Binder design against the methyltransferase RsmD

A phenylalanine at the very end of the chain was the most distinctive residue of this site, offering a binder both an aromatic ring and a terminal backbone. The target was the 16S rRNA (guanine(966)-N(2))-methyltransferase RsmD from Alphaproteobacteria, possibly a single domain of it, and the starting design was a 72-residue helical minibinder. All structures and changes in binding came from computation, and none from experiment.

Target sequence: MRIISGKFRGRHLDTPQDKHTRPTSNRVRESIFNVLEHGLSIKWEGLHVLDLYAGTGALGIEALSRGSAFCLFIDHHPQAIDIIKKNAALFSHVALWKEEATHLKPNPYSPFDVVFLDPPYRKNLVPLTLKNLISSRYLKKGSYIIIETSSQEKMDIVNSFEILKEKKYGNTNVIFSQYMGIF

Starting design: SEEELRKLKEKAQKHKELYLEFRRKGADRESYEKVKKLFEEDKEEAKKLGDAELVDQIQFNIDKAEKQIRAN

Folding the sequences together gives this model.
């Protein structure tokens, strides 16, 4: 696994040797960032990124390498925290929390511009995480939320999010969505 | 008044939900033009009530509907 583009392109990222973490492939990660940059016209400079259920941190690290201003990595597994520390060591504008994403403290930072959300395949983790992000003020109108799911799993995120694109990569489904705000 | 603002927010929320339903089912240009008009009416009410934050939020929704009109 490697950083695909940006200042640290080609740098190796550590992957877990055990079964509890499944890293996103280089091809899927490249396709996600192609959609973000070319499909959605995202420019990374100045953006704050949130990497939830971060695993190796590959998605957040790729955004940092492409010029994002800040990334918060969140995972509750101690082994994931150790891997993210090693993989993100090149970057000084990061934060790393060992927390449960469905029950976060109120956001001590500015709301995030781009959120990567790749929970384990358990029912209701996506809706619960999104509800917590809204209520704890991690999102602002226009925030992009990229959700990785099983291609057999159907998601209902209708009440505050617009689905912009949906891409299938074998057994992986990636939903590109945007937070529409609350009145 | 606070009651007028509350009623407007409820109405604007229903119009946003209508837009999102149109997005899910792949609605036609006419549908997006109708919901854009509803948003524009909500925006004018928000201006009269002096809620600048609500005006900005409704304008964001107008821009989203306008993008769909141009795409269809």
């Amino acid at each position: 696994m490697r950083i695909i583009s940006g200042k640290f392109r080609g740098r190796h990222l550590d992957t877990p040797q055990d079964k509890h973490t499944r890293p996103t492939s280089n091809r899927v990660r490249e396709s996600i960032f192609n959609v973000l940059e070319h499909g959605l016209s995202i420019k990374w400079e100045g953006l704050h990124v949130l990497d939830l259920y971060a695993g190796t941190g590959a998605l957040g690290i790729e955004a940092l390498s492409r010029g994002s201003a800040f990334c918060l990595f969140i995972d509750h597994h101690p082994q994931a925290i150790d891997i993210i520390k090693k993989n993100a060591a090149l970057f000084s504008h990061v934060a790393l929390w060992k927390e449960e994403a469905t029950h976060l403290k109120p956001n001590p930072y500015s709301p995030f511009d781009v959120v990567f959300l790749d929970p384990p395949y358990r029912k209701n983790l996506v809706p619960l995480t999104l509800k917590n992000l809204i209520s704890s003020r991690y999102l602002k109108k226009g925030s992009y939320i990229i959700i990785e799911t099983s291609s057999q799993e159907k998601m209902d995120i209708v009440n505050s999010f617009e689905i912009l694109k949906e891409k299938k990569y074998g057994n992986t489904n990636v939903i590109f969505s945007q937070y529409m705000g609350i009145f | 008044s606070e009651e007028e603002l509350r009623k407007l927010k409820e109405k604007a929320q229903k119009h946003k939900e209508l837009y999102l339903e149109f997005r899910r089912k792949g609605a036609d240009r006419e549908s997006y033009e109708k919901v854009k008009k509803l948003f524009e009416e909500d925006k004018e009410e928000a201006k009269k009530l002096g809620d600048a934050e609500l005006v900005d939020q409704i304008q964001f929704n107008i821009d989203k509907a306008e993008k769909q009109i141009r795409a269809n």

Binder helices 1 and 3 enclosed that phenylalanine, F183, and reached across the target's M180 to E162 on a strand and K141 in a loop. Below, every residue numbered above 72 belongs to the target, and all others to the binder.

Mutant 1. R23Y with Q57N was predicted to diminish binding relative to the starting design. R23, on helix 1, had formed a salt bridge with the target's E162 and a hydrogen bond to the I163 backbone. Q57, on helix 3, had touched K141 and F183 and hydrogen-bonded to the M180 backbone. No reliable pose emerged, and either the lost charge or the shorter amide could have been responsible.

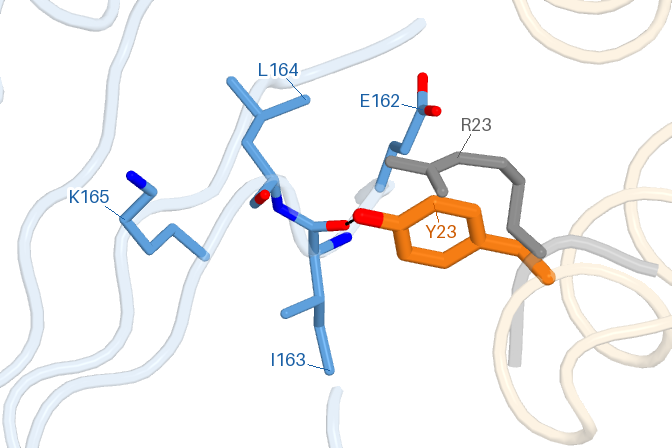
R23Y is shown near target E162, I163 and L164, with the old side chain gray, the new one orange and target residues blue. The close-ups each come from a single predicted structure, whose polar contacts are dashed; some don't hold up in repeat predictions, and the text doesn't count them.

Mutant 2. With Q13E and Q57K, predicted affinity fell. Both glutamines had rested against F183, and the new arrangement was uncertain. Lysine may have been repelled by the target's K141, or glutamate by its terminal carboxylate.

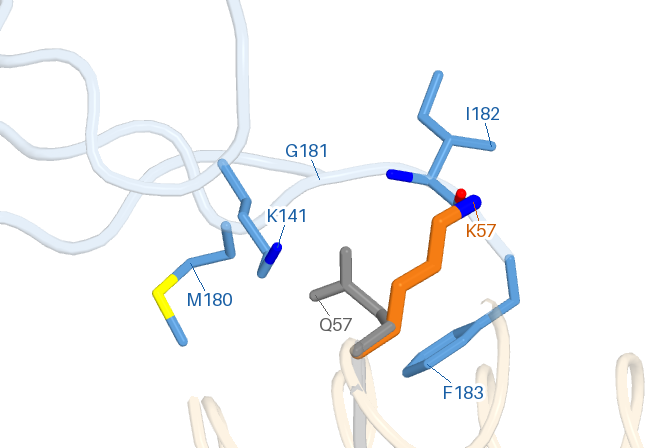
Q57K is overlaid on the earlier pose near target K141, M180 and F183.

Mutant 3. A52K was predicted to boost binding, and this mutant became the current lead. Neither alanine nor lysine at this helix 3 position kept steady contact with the target, so the contacts did not explain the gain.

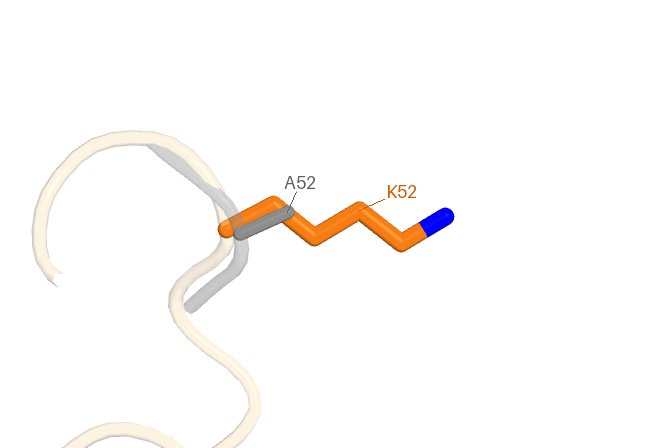
A52K is shown with no target residue close enough to draw.

Mutant 4. Predicted affinity fell sharply when D56W and I58V were made in the current lead. On helix 3, D56 had paired with the charge of K141, while I58 had leaned on F183. The binder could no longer be placed with confidence, perhaps because an acid gave way to a bulky ring while a hydrophobic contact shrank.

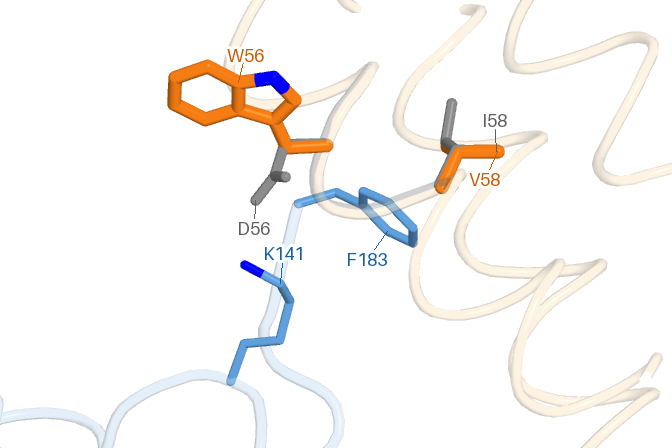
D56W and I58V are laid onto the earlier pose beside target K141 and F183.

Mutant 5. K16M with R29K raised predicted affinity greatly, and both joined A52K in the current lead. On helix 1, K16 had touched F183 and hydrogen-bonded to the G181 backbone; methionine packed against both M180 and F183. Position 29, on helix 2, had no lasting target contact before or after. Q13 gained a hydrogen bond to the F183 backbone and N61 one to K141. Q57 settled against K141 but lost its bond to M180, and the D56 salt bridge disappeared. A flexible nonpolar chain between two hydrophobic target residues was the likelier cause, although neither mutation was tested alone.

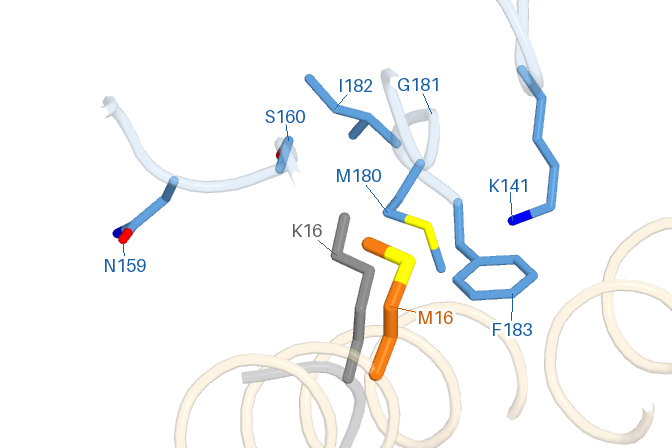
K16M is shown with target residues including M180, G181 and F183.

Mutant 6. M16A was predicted to diminish binding severely. Where methionine had spanned M180 and F183, alanine only grazed F183. This single mutation suggested that the space between them needed filling.

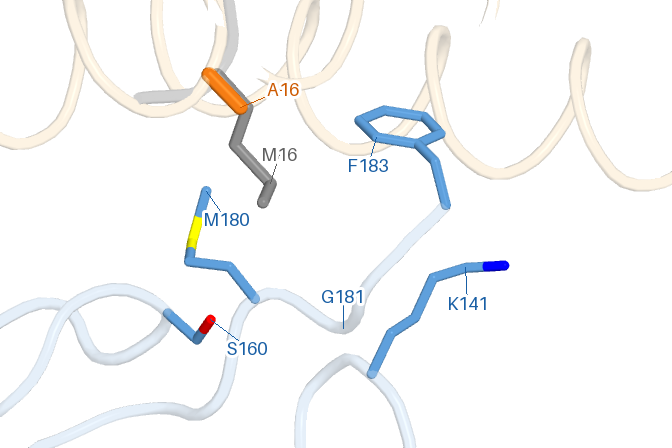
M16A appears near target M180, G181 and F183.

Mutant 7. The pair Q13E and L20F brought a steep fall in predicted affinity. Q13 had held the ring and backbone of F183, and L20, further along helix 1, had nestled against S160, E162 and M180. The modelled complex was unreliable. An acid near the target's terminus or crowding by the new ring might each have accounted for the loss.

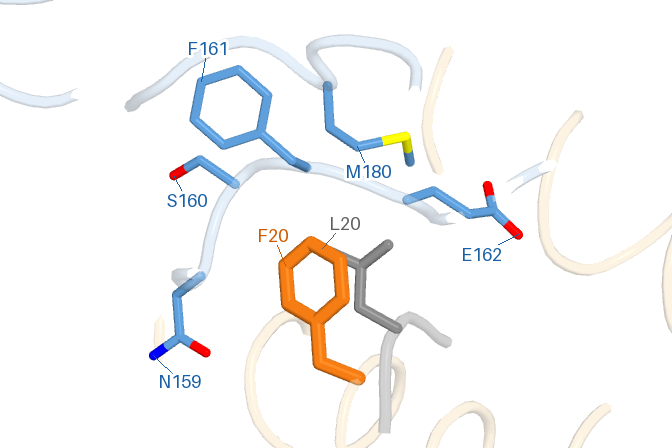
L20F is drawn beside target S160, E162 and M180.

Mutant 8. On its own, I58V lowered predicted affinity. Valine still reached F183, but the hydrogen bonds from Q13 to F183 and from N61 to K141 vanished, while Q57 recovered its bond to M180. Removing one methylene apparently changed how the helices sat around the ring.

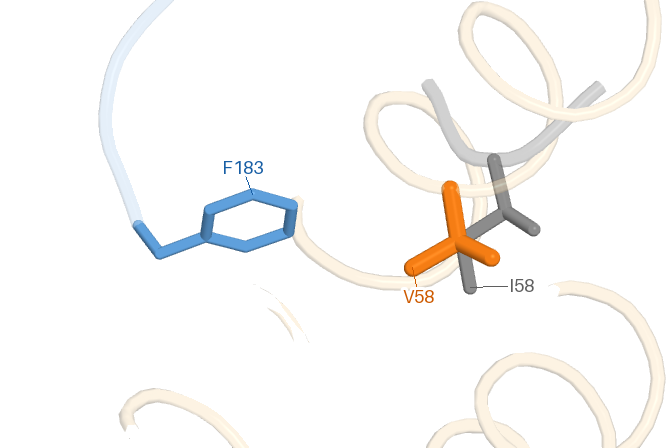
I58V is shown next to target F183.

Mutant 9. Q13R was predicted to diminish binding. Arginine lay against F183 without making glutamine's backbone hydrogen bond. The D56 salt bridge returned, but I58 left F183 and N61 released K141. A positive charge near the terminus thus seemed a poor substitute for the neutral amide.

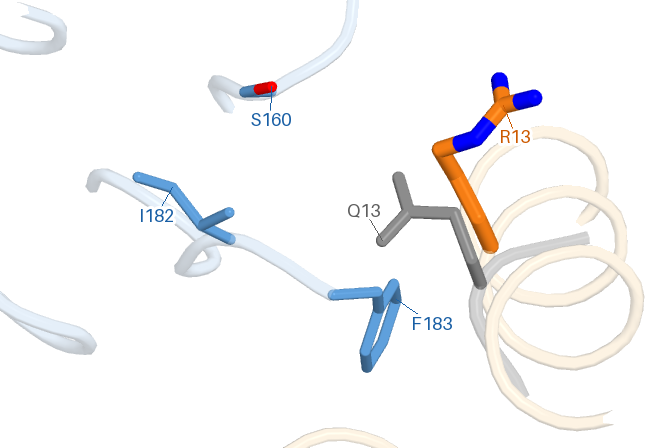
Q13R appears with target S160, I182 and F183.

Mutant 10. Predicted affinity plunged with M16W. Methionine's fit against M180 and F183 gave way to a complex with no dependable pose. Since alanine had also fared badly, the position probably needed a medium-sized, pliable side chain, and the rigid indole was likely too large.

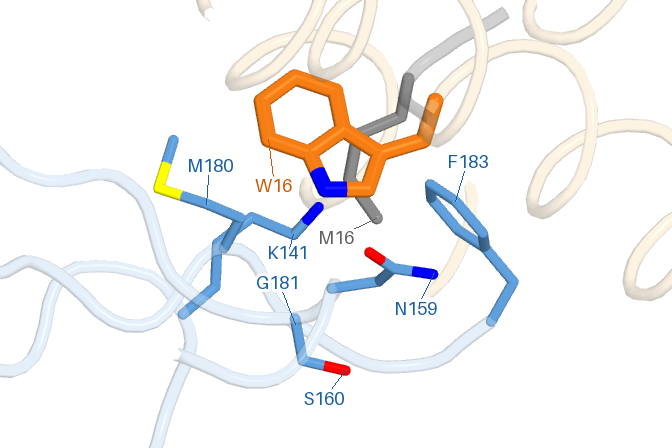
M16W is drawn among target residues including M180, G181 and F183.

Mutant 11. R24K and K64R together were predicted to diminish binding. R24, on helix 1, had only brushed V158 and N159, and lysine gained a hydrogen bond to N159. On helix 3, arginine kept K64's salt bridge with E162 but lost its packing against E162 and M180 and its hydrogen bond to Q178. Those losses plausibly outweighed the gain, suggesting that charge was only part of K64's role.

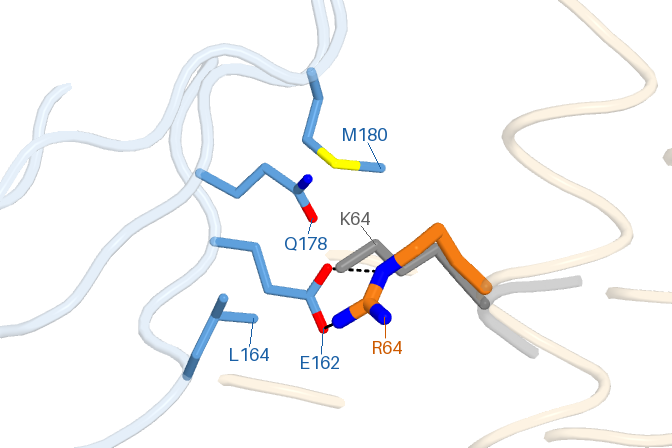
K64R is shown with target E162, L164, Q178 and M180.

Mutant 12. Combining Y19S with K64R caused a large drop in predicted affinity. Y19, on helix 1, had hydrogen-bonded to E162 and covered both E162 and M180, which K64 also touched. No trustworthy pose remained. Serine kept a hydroxyl but probably lacked the reach to use it, though K64R may have shared the blame.

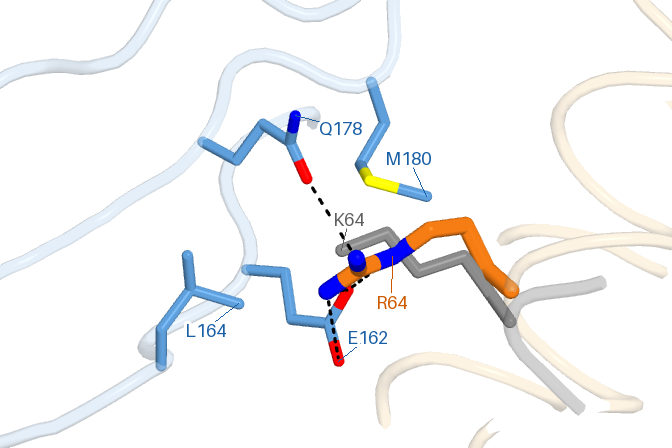
K64R is drawn near target E162, Q178 and M180.

Mutant 13. Q57Y with K64E was predicted to diminish binding greatly. The binder's placement became doubtful. Glutamate at 64 would have faced the like charge of its former partner E162, and tyrosine may have been too bulky for Q57's place against K141 and F183.

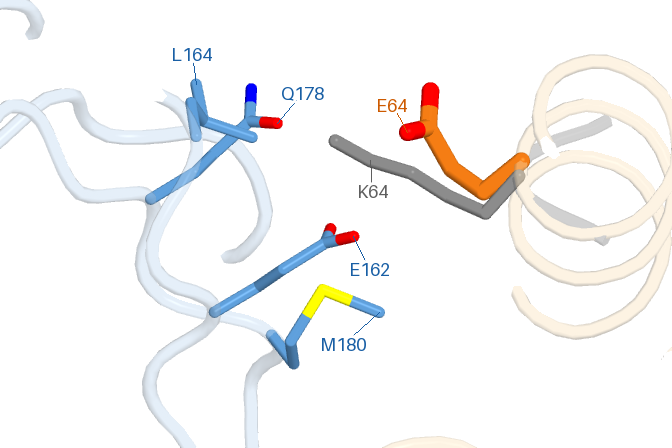
K64E is superposed on the earlier pose near target E162, Q178 and M180.

Mutant 14. Predicted affinity fell heavily with Q57F and N61E, both on helix 3. The binder adopted a different pose. Position 57 exchanged K141 and F183 for I134, S135 and I182, while position 61 hydrogen-bonded to S135 instead of K141. Glutamate might have been expected to pair with that lysine, but the new ring may have favored another hydrophobic patch.

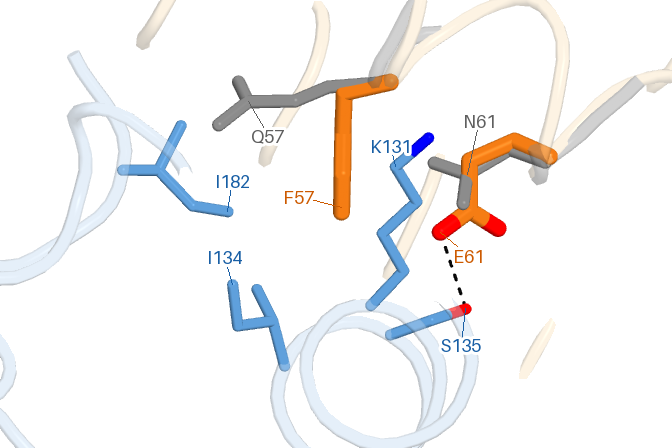
Q57F and N61E are shown near target I134, S135 and I182, with the old binder laid onto the new pose.

Mutant 15. R23M plus I58L cut predicted affinity sharply. Methionine still touched E162 but could form neither arginine's salt bridge nor its hydrogen bond to the I163 backbone. Leucine stayed against F183. Q57 regained its bond to M180, but it and N61 parted from K141, and K64 stopped packing against E162. Losing arginine's polar contacts was a plausible cause, though the leucine could also have contributed.

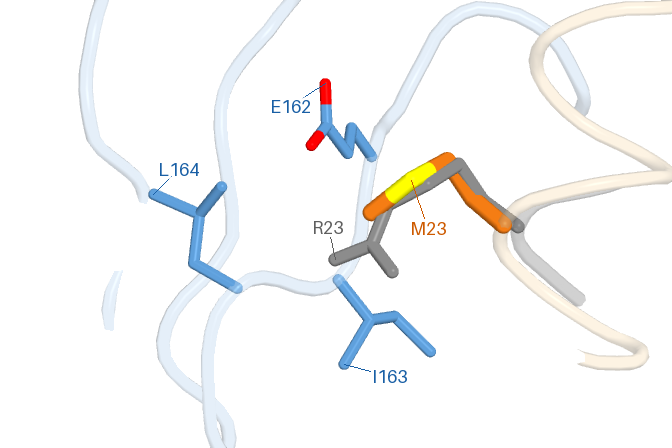
R23M appears beside target E162, I163 and L164.

Mutant 16. L20E alone was predicted to diminish binding markedly. Leucine had fitted against S160, E162 and M180, whereas the mutant had no well-defined pose. The carboxylate probably both repelled E162 and made a poor partner for M180.

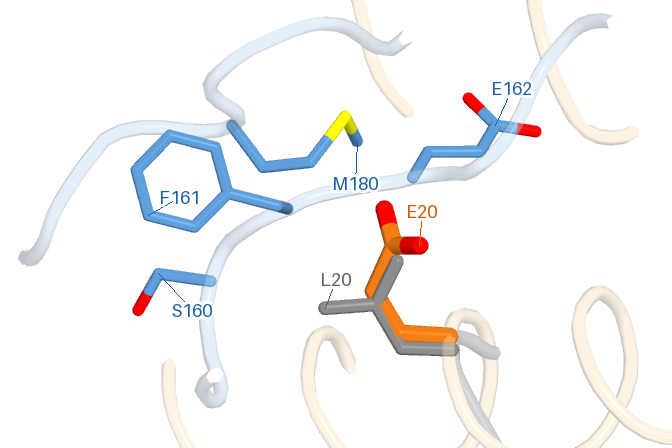
L20E is overlaid on the earlier pose with target S160, E162 and M180.

Mutant 17. For K9F, on helix 1, predicted affinity fell a long way. Phenylalanine touched F183 as lysine had, but I58 lost the ring and the Q13 and N61 hydrogen bonds broke, while Q57 bonded to M180 again. The added aromatic bulk may have disturbed the neighboring side chains around F183.

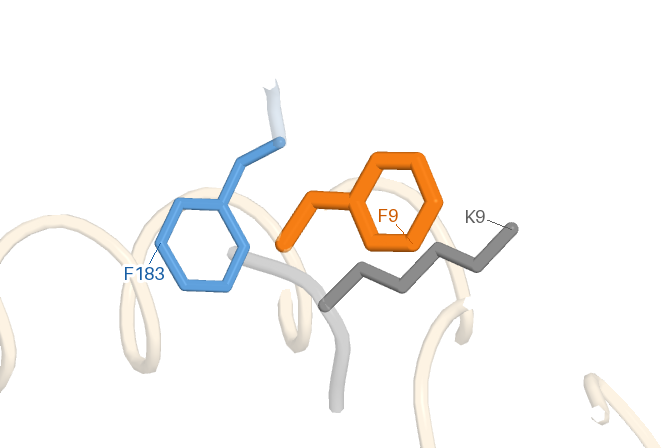
K9F is drawn next to target F183.

Mutant 18. Y19V was predicted to diminish binding steeply. Valine lacked the hydroxyl that had bonded to E162 and the ring that had covered M180, and no convincing pose was found. Together with the serine mutant, this suggested that a short side chain could not replace tyrosine.

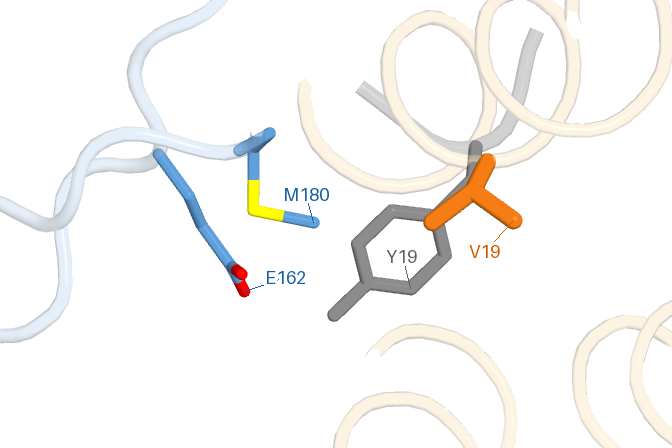
Y19V is shown with target E162 and M180.

The best design overall was mutant 5, carrying K16M, R29K and A52K. Its interface was modelled with confidence, and its predicted binding was far stronger than that of the start.

Final design: SEEELRKLKEKAQKHMELYLEFRRKGADKESYEKVKKLFEEDKEEAKKLGDKELVDQIQFNIDKAEKQIRAN

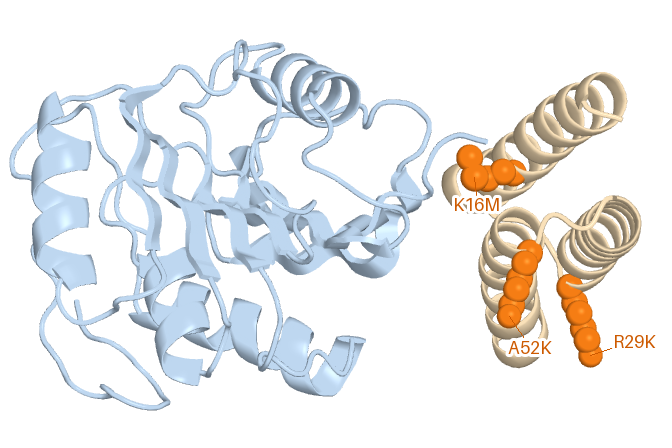
The final complex is shown with the target pale blue, the binder pale orange and the side chains that differ from the start as orange spheres.

The predictions favored a binder that closely surrounded the target's F183 with K9, A12, Q13, M16, L54, Q57 and I58. Position 16 did best with a flexible hydrophobic chain spanning M180 and F183, position 13 with a neutral amide bonded to the terminal backbone, and position 58 with isoleucine. Around the target's E162, the favored set was tyrosine at 19, leucine at 20, arginine at 23 and lysine at 64, although the evidence for the last two came only from paired mutations. The target's K141 was met by Q57, F60 and a hydrogen bond from N61. Restoring the D56 salt bridge or the Q57 backbone bond did not make up for other losses.

The changes to avoid, by these predictions, were acids near E162, large rings at 9 or 16, and shorter side chains at 16, 19 or 58. Replacements for Q57 also fared poorly, though always alongside a second mutation.